Mutating a minibinder against a Bacteroidia VapC toxin

The target is a type II toxin-antitoxin system VapC family toxin from Bacteroidia.

Target sequence: MGTRYLLDSNTVIDYIAGLHPDEALKWLNQVVDEEINVSVITKIEVLSYNPDKEDNYQILVEFFESAAVFDLTEDIVERTIYLRQKQKIKLPDAVIAATALVNDMKLISRNTKDFKNIKRLEIVDPYKI

Starting binder sequence: MKLSREEIRRIGERAVREFAERKGIEALEVSSMFVRREGDILEFFVKYQFIERDRERRGFAQLRVDLRKQ

Folding the sequences together gives this model.
């Protein structure tokens, strides 16, 4: 069993929009080929983001239909509460971090500063590969 | 370079066959395929499924084809 990854909203958007550099895209294709893990918060954020082009929206719908979408289970809720009690962190970010921690996943995010102080959370920035 | 819809579909089908071979999937079924062209690169976004040990498995792939290498 290899390393498992959780993708944040910006990572999904950039991946589908083709915005990642070639090295990052090659690596992300390997991750996506193995499995796709996202929080339900990520699905909400990405699909509610103001998309101008119907083609990209439909591609994103298919992407999330292929993904393991992690709900706000009791364990994730409790960990989210803990994180927000211990530090200043926006609610969606706390949910994503909690999901990664509870499920022993590394987080793929370019917003590493937002998560820097979260103990035991490993983060991979696709733009720094 | 202009390509007909049929030529693009054939390129996509070949890319999917090559992907299935790399993954060791004998009977990969494509449920949807979108194509986007960026210059000389065709980007295929494929939702697929297959049966593994009597279980349905699902996946998503982004397959890039460089038309300069055709």
């Amino acid at each position: 069993m290899g390393t498992r990854y959780l993708l944040d909203s910006n990572t999904v958007i950039d991946y589908i929009a083709g915005l990642h550099p070639d090295e990052a895209l090659k690596w992300l294709n390997q991750v996506v080929d193995e499995e796709i893990n996202v929080s339900v918060i990520t699905k909400i954020e990405v699909l509610s983001y103001n998309p101008d082009k119907e083609d990209n929206y439909q591609i994103l719908v298919e992407f999330f239909e292929s993904a393991a979408v992690f709900d706000l289970t009791e364990d994730i809720v409790e960990r989210t509460i803990y994180l927000r009690q211990k530090q200043k962190i926006k609610l969606p970010d706390a949910v994503i971090a909690a999901t990664a921690l509870v499920n022993d996943m590394k987080l793929i995010s370019r917003n590493t500063k937002d998560f820097k102080n979260i103990k035991r959370l490993e983060i991979v920035d696709p733009y720094k590969i | 370079m202009k390509l007909s819809r049929e030529e693009i579909r054939r390129i996509g089908e070949r890319a999917v066959r090559e992907f299935a071979e790399r993954k060791g999937i004998e009977a990969l079924e494509v449920s949807s395929m979108f194509v986007r062209r960026e210059g000389d690169i065709l980007e295929f976004f494929v939702k697929y499924q297959f049966i593994e040990r009597d279980r349905e498995r699902r996946g998503f792939a982004q397959l890039r084809v460089d038309l300069r290498k055709q």

All structures and binding effects described here are computed, not measured.

The first variant, S32Q/G59N/F60Y, is predicted to bind far worse than the starting design, which remains the parent for further mutations. In the parent, Ser32 hydrogen-bonds to target Glu62, the Gly59 backbone bonds to target Ser66, and Phe60 rests against target Ile16, Ile59, Glu62 and Phe63. The variant cannot be placed reliably, perhaps because it adds bulk and polarity around a largely hydrophobic patch.

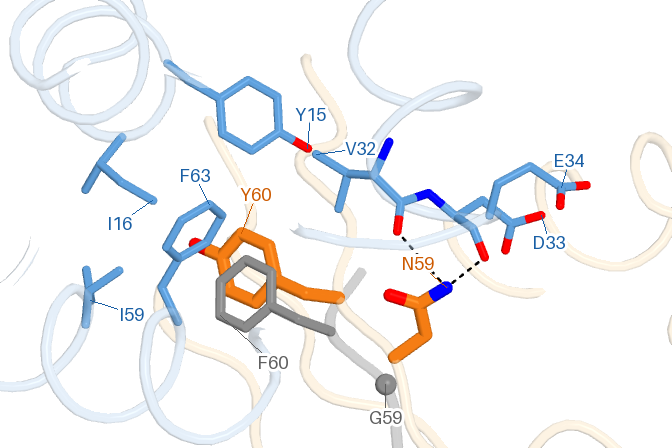
F60Y and G59N, with old side chains in gray, new ones in orange, and target residues including Ile16, Ile59 and Phe63 in blue. Only one of the repeated predictions is pictured each time, with dashes for its possible hydrogen bonds; the description keeps to bonds found in a majority of the models.

K47Y/F60I/R64Q is strongly disfavored by the calculation. It gives up the salt bridges from binder Lys47 to target Glu62 and Glu65, removes the binder's Phe60 ring, and shortens binder Arg64, which lies against target Leu25. No dependable complex emerges to show which loss matters most.

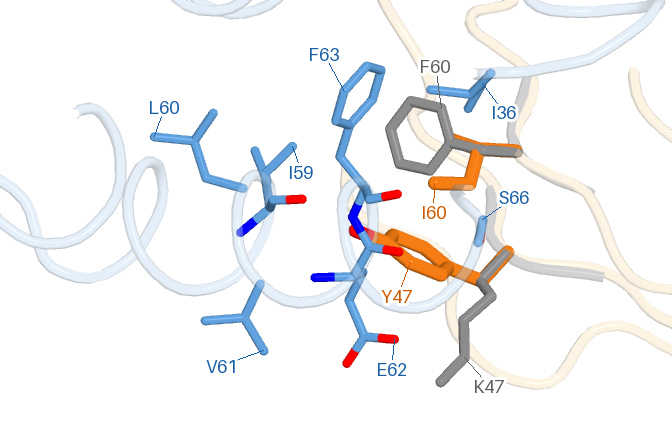
F60I and K47Y overlaid on the parent's pose, near target Ile59, Glu62 and Phe63.

With F34Y/G59A, predicted affinity decreases. Binder Tyr34 keeps the phenylalanine's packing against target Gln58 and Ile59 and also reaches Glu62, while binder Ala59 retains the backbone bond to target Ser66. These contacts do not explain the decline, and the parent stays.

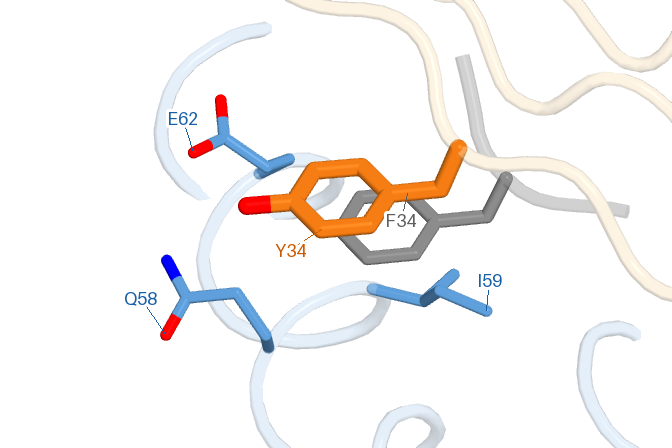
F34Y beside target Gln58, Ile59 and Glu62.

F34W/F45A/Q62A is a much poorer predicted binder. The alanines remove the binder's Phe45 ring from target Ile16 and Ile59, and its Gln62 side chain from target Tyr15, where it packs and bonds to the backbone. Tryptophan needs more room beside target Gln58 and Ile59. Lost packing or crowding could be responsible, but the variant's position is uncertain.

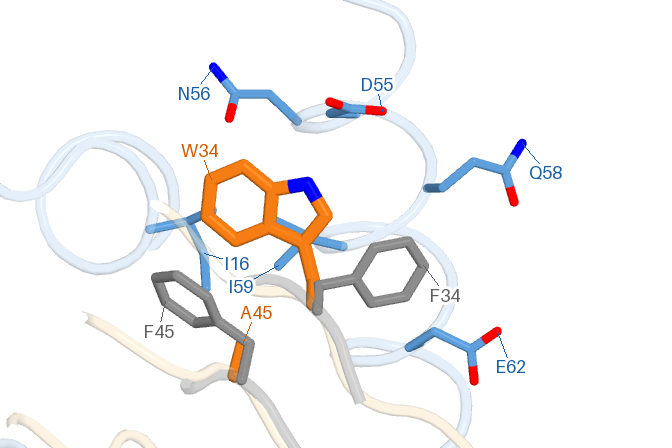
F34W and F45A overlaid on the parent's pose, near target Ile16, Gln58 and Ile59.

F34Y/K47F/Q62L is predicted to bind better and becomes the parent. Binder Phe47 trades the lysine's salt bridges for packing against target Ile59 and Phe63, while still touching Glu62. Binder Tyr34 now hydrogen-bonds to that glutamate, and binder Leu62 stays against target Tyr15 without the glutamine's backbone bond. Plausibly the new ring covers hydrophobic surface while the tyrosine hydroxyl gives the glutamate another polar partner, though no mutation is tested alone.

Neighboring contacts shift too. Binder Phe60 leaves target Ile16 and Glu62 for Tyr15 and Val32, binder Arg64 gains a salt bridge to target Asp22, and binder Gly59 loses its bond to target Ser66.

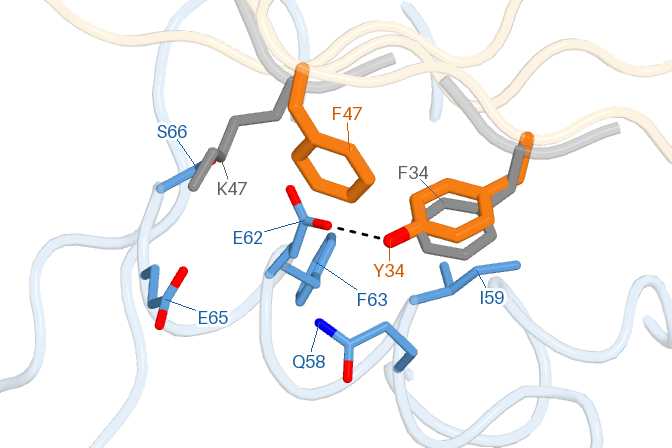
K47F and F34Y with target Gln58, Ile59, Glu62 and Phe63.

Predicted affinity decreases sharply with E43Q/F60A. In the parent, Glu43 only grazes target Leu25, whereas Phe60 sits among target Tyr15, Val32, Ile36 and Phe63. A methyl group cannot fill that space, so losing the ring is the likelier cause, although there is no reliable model of the variant to confirm it.

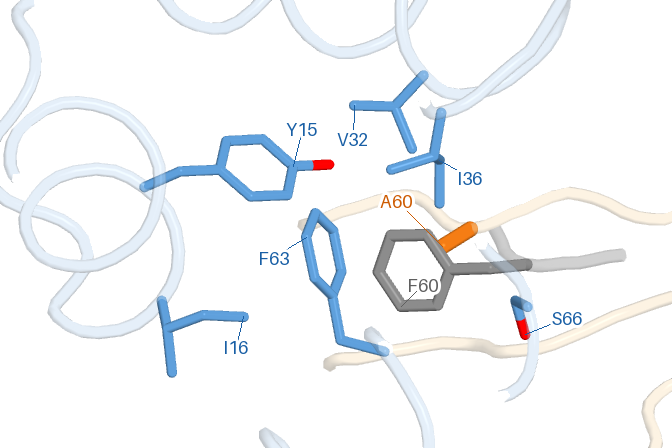
F60A among target Tyr15, Val32, Ile36 and Phe63.

The calculation strongly disfavors F19L/Y34R/F45Y. The parent's Phe19 lies against target Asp33, and its Tyr34 and Phe45 both touch target Ile59. Bringing a charge and a hydroxyl toward that isoleucine may spoil hydrophobic packing, but the variant settles into no clear binding mode.

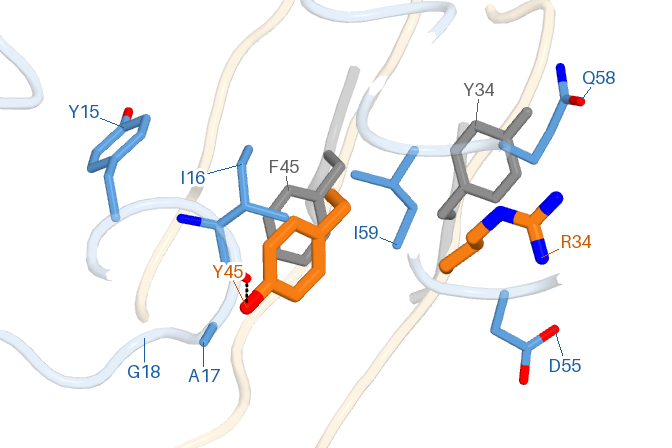
Y34R and F45Y near target Ile16, Gln58 and Ile59.

S32Y/R36N/G59Q is predicted to bind much worse. Binder Arg36 hydrogen-bonds to target Asn56 and the Ile16 backbone, a span asparagine probably cannot cover. The other mutations enlarge small binder residues next to target Glu62 and Ser66 and could crowd them. The new contacts cannot be assigned with confidence.

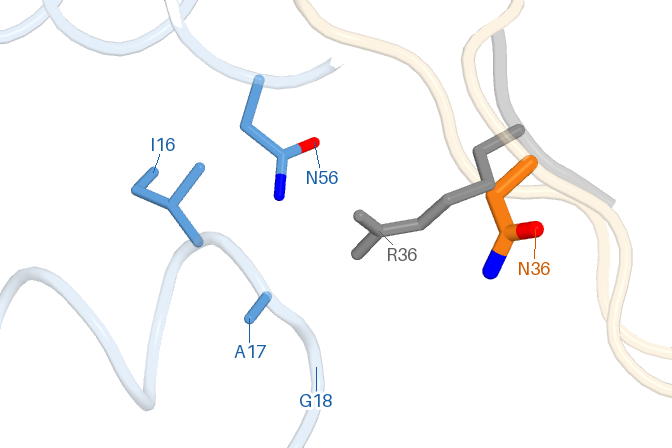
R36N overlaid on the parent's pose, with target Ile16, Ala17, Gly18 and Asn56.

With R5E/F19H, predicted affinity increases, and both mutations are carried forward. Binder His19 hydrogen-bonds to target Asp33, where phenylalanine only packed, and binder Lys23 gains packing and a salt bridge with the same aspartate. A polar ring seems the better match for a carboxylate. Binder position 5 makes no lasting target contact before or after, though its charge reversal could contribute.

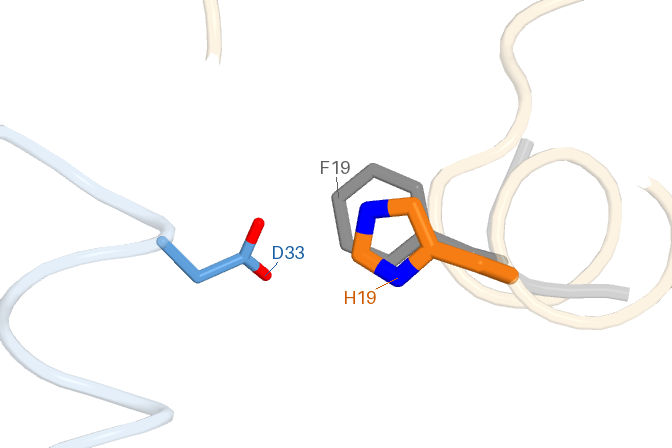
F19H beside target Asp33.

F45Y/F47L/R64K is a far poorer predicted binder. It alters both binder Phe45 and Phe47, which together cover target Ile16, Ile59 and Phe63. Lysine keeps the charge of binder Arg64 but may not reproduce its fit against target Asp22 and Leu25. Without a trustworthy complex the cause stays open, but mutations that look conservative can evidently be costly together.

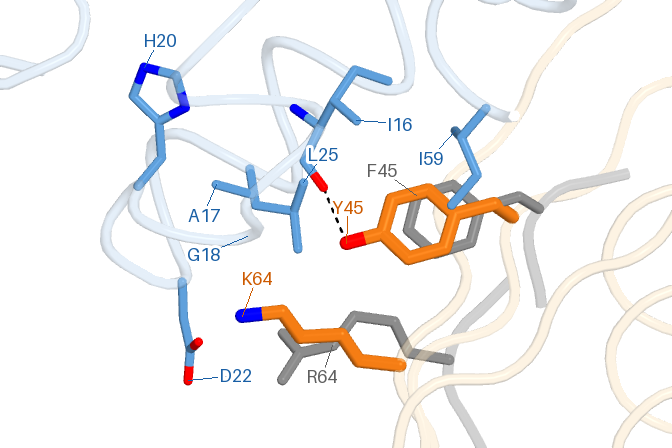
F45Y and R64K near target Ile16, Asp22, Leu25 and Ile59.

H19N/R58Q/G59T is heavily disfavored by the calculation. The parent's His19 bonds to target Asp33, and its Arg58 to the backbone of target Glu65. The shorter amides may not reach these partners, and branched threonine may fit badly where glycine sat. The variant's placement is too uncertain to check either idea.

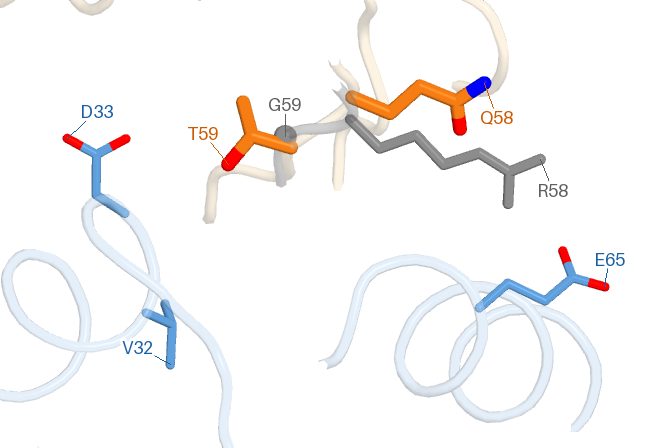
R58Q and G59T overlaid on the parent's pose, with target Val32, Asp33 and Glu65.

For F45V/F47L/R64K, predicted affinity decreases greatly. Smaller aliphatic side chains replace the binder rings over target Ile59, presumably covering less of the patch, and no well-defined complex results. Because F47L and R64K again accompany the mutation at binder position 45, valine's own effect remains unknown.

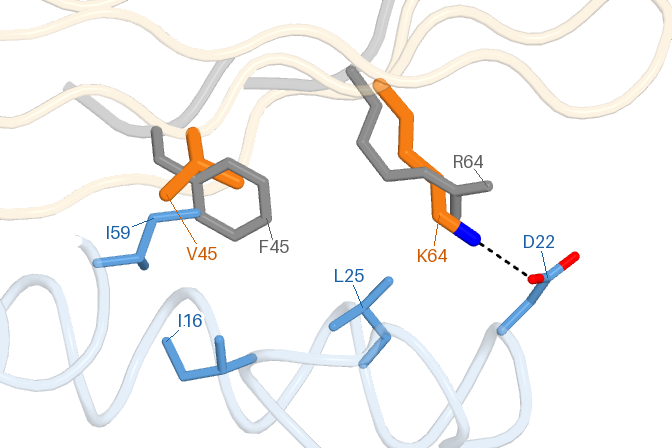
R64K and F45V with target Ile16, Asp22, Leu25 and Ile59.

Y34L/R36N/F45Y is predicted to bind far worse. Leucine cannot make binder Tyr34's hydrogen bond to target Glu62, asparagine lacks binder Arg36's reach, and binder Tyr45 adds a hydroxyl near target Ile16. Any of these might explain why the variant finds no convincing position on the target.

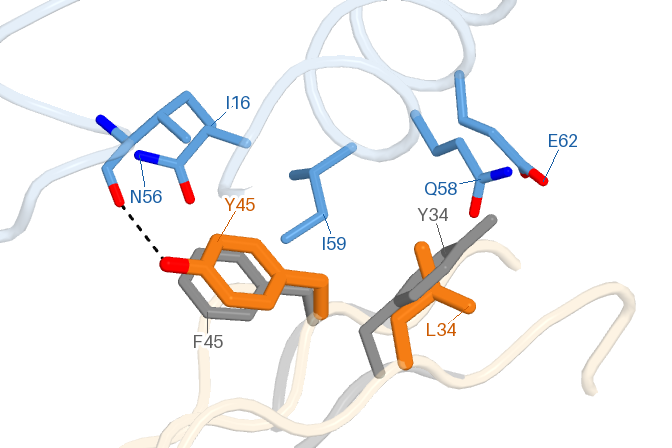
Y34L and F45Y near target Ile16, Gln58, Ile59 and Glu62.

S31K/R58K/A61S is favored by the calculation and becomes the parent. Binder Ser61 makes a hydrogen bond to target Asp33 that the alanine side chain could not. Binder Lys58 loses the arginine's backbone bond to target Glu65 and only brushes that residue, while binder position 31 has no persistent contact either way. The added donor for the aspartate is the most visible explanation, though it is not isolated.

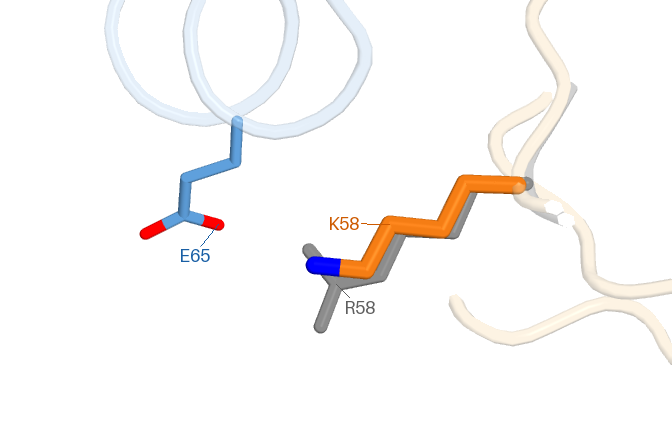
R58K beside target Glu65.

V16I/K58R leaves predicted affinity about the same, so the parent is kept. Binder position 16 has no steady partner on the target with either residue. The restored binder Arg58 skims target Glu65 and Ser66 without regaining its backbone bond, and binder Leu62 loses a contact with target Asn29. Arginine and lysine appear roughly interchangeable here.

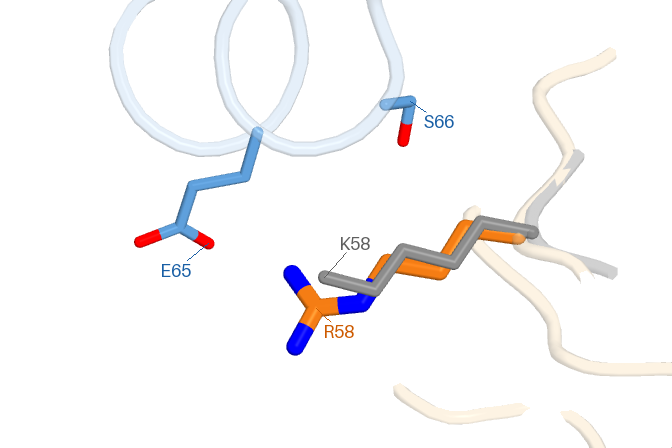
K58R beside target Glu65 and Ser66.

I25L/G59A is predicted to bind about as well as the parent and is not carried forward. Binder position 25 lies in a loop without stable target contacts, and binder Ala59, like glycine, only grazes target Ser66. An extra methyl group seems tolerated at this edge.

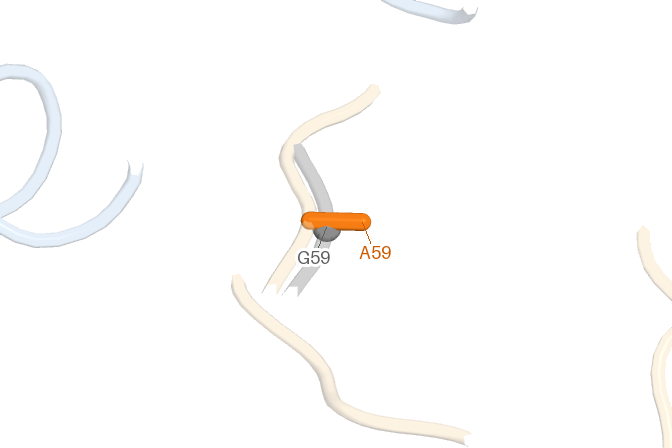
G59A, with no target residue close enough to be drawn.

The best design overall carries R5E/F19H/S31K/F34Y/K47F/R58K/A61S/Q62L. It is a far better predicted binder than the starting design, and its interface is modelled with confidence.

Final binder sequence: MKLSEEEIRRIGERAVREHAERKGIEALEVKSMYVRREGDILEFFVFYQFIERDRERKGFSLLRVDLRKQ

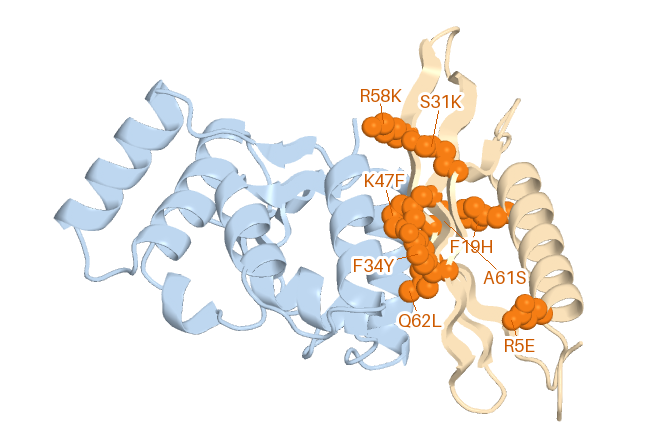
The final complex, with the target in pale blue, the binder in pale orange, and side chains that differ from the start as orange spheres.

The predictions favor a binder whose strands lay hydrophobic side chains across the target's helices. Binder Phe45 and Phe47 cover target Ile16, Ile59 and Phe63, binder Phe60 fits among target Tyr15, Val32, Ile36 and Phe63, and binder Leu62 meets target Tyr15 and Asn29.

Around this core, they favor hydrogen-bond donors and positive charges facing the target's acidic residues. Binder Ser32 and Tyr34 bond to target Glu62. Binder His19, Lys23 and Ser61 converge on target Asp33, with the lysine also pairing with target Glu34. Long arginines at binder positions 36 and 64 reach the target's Ile16 backbone and Asp22, respectively. Not every salt bridge needs keeping, since the best design has a ring in place of binder Lys47.

The combinations to avoid, on these predictions, are those that shrink the binder's core phenylalanines or add hydroxyls to them, remove its ring at position 34, replace its Arg36 or Arg64, or put bulky residues at its positions 32 and 59. All of these mutations come in groups, so their individual costs remain inferences.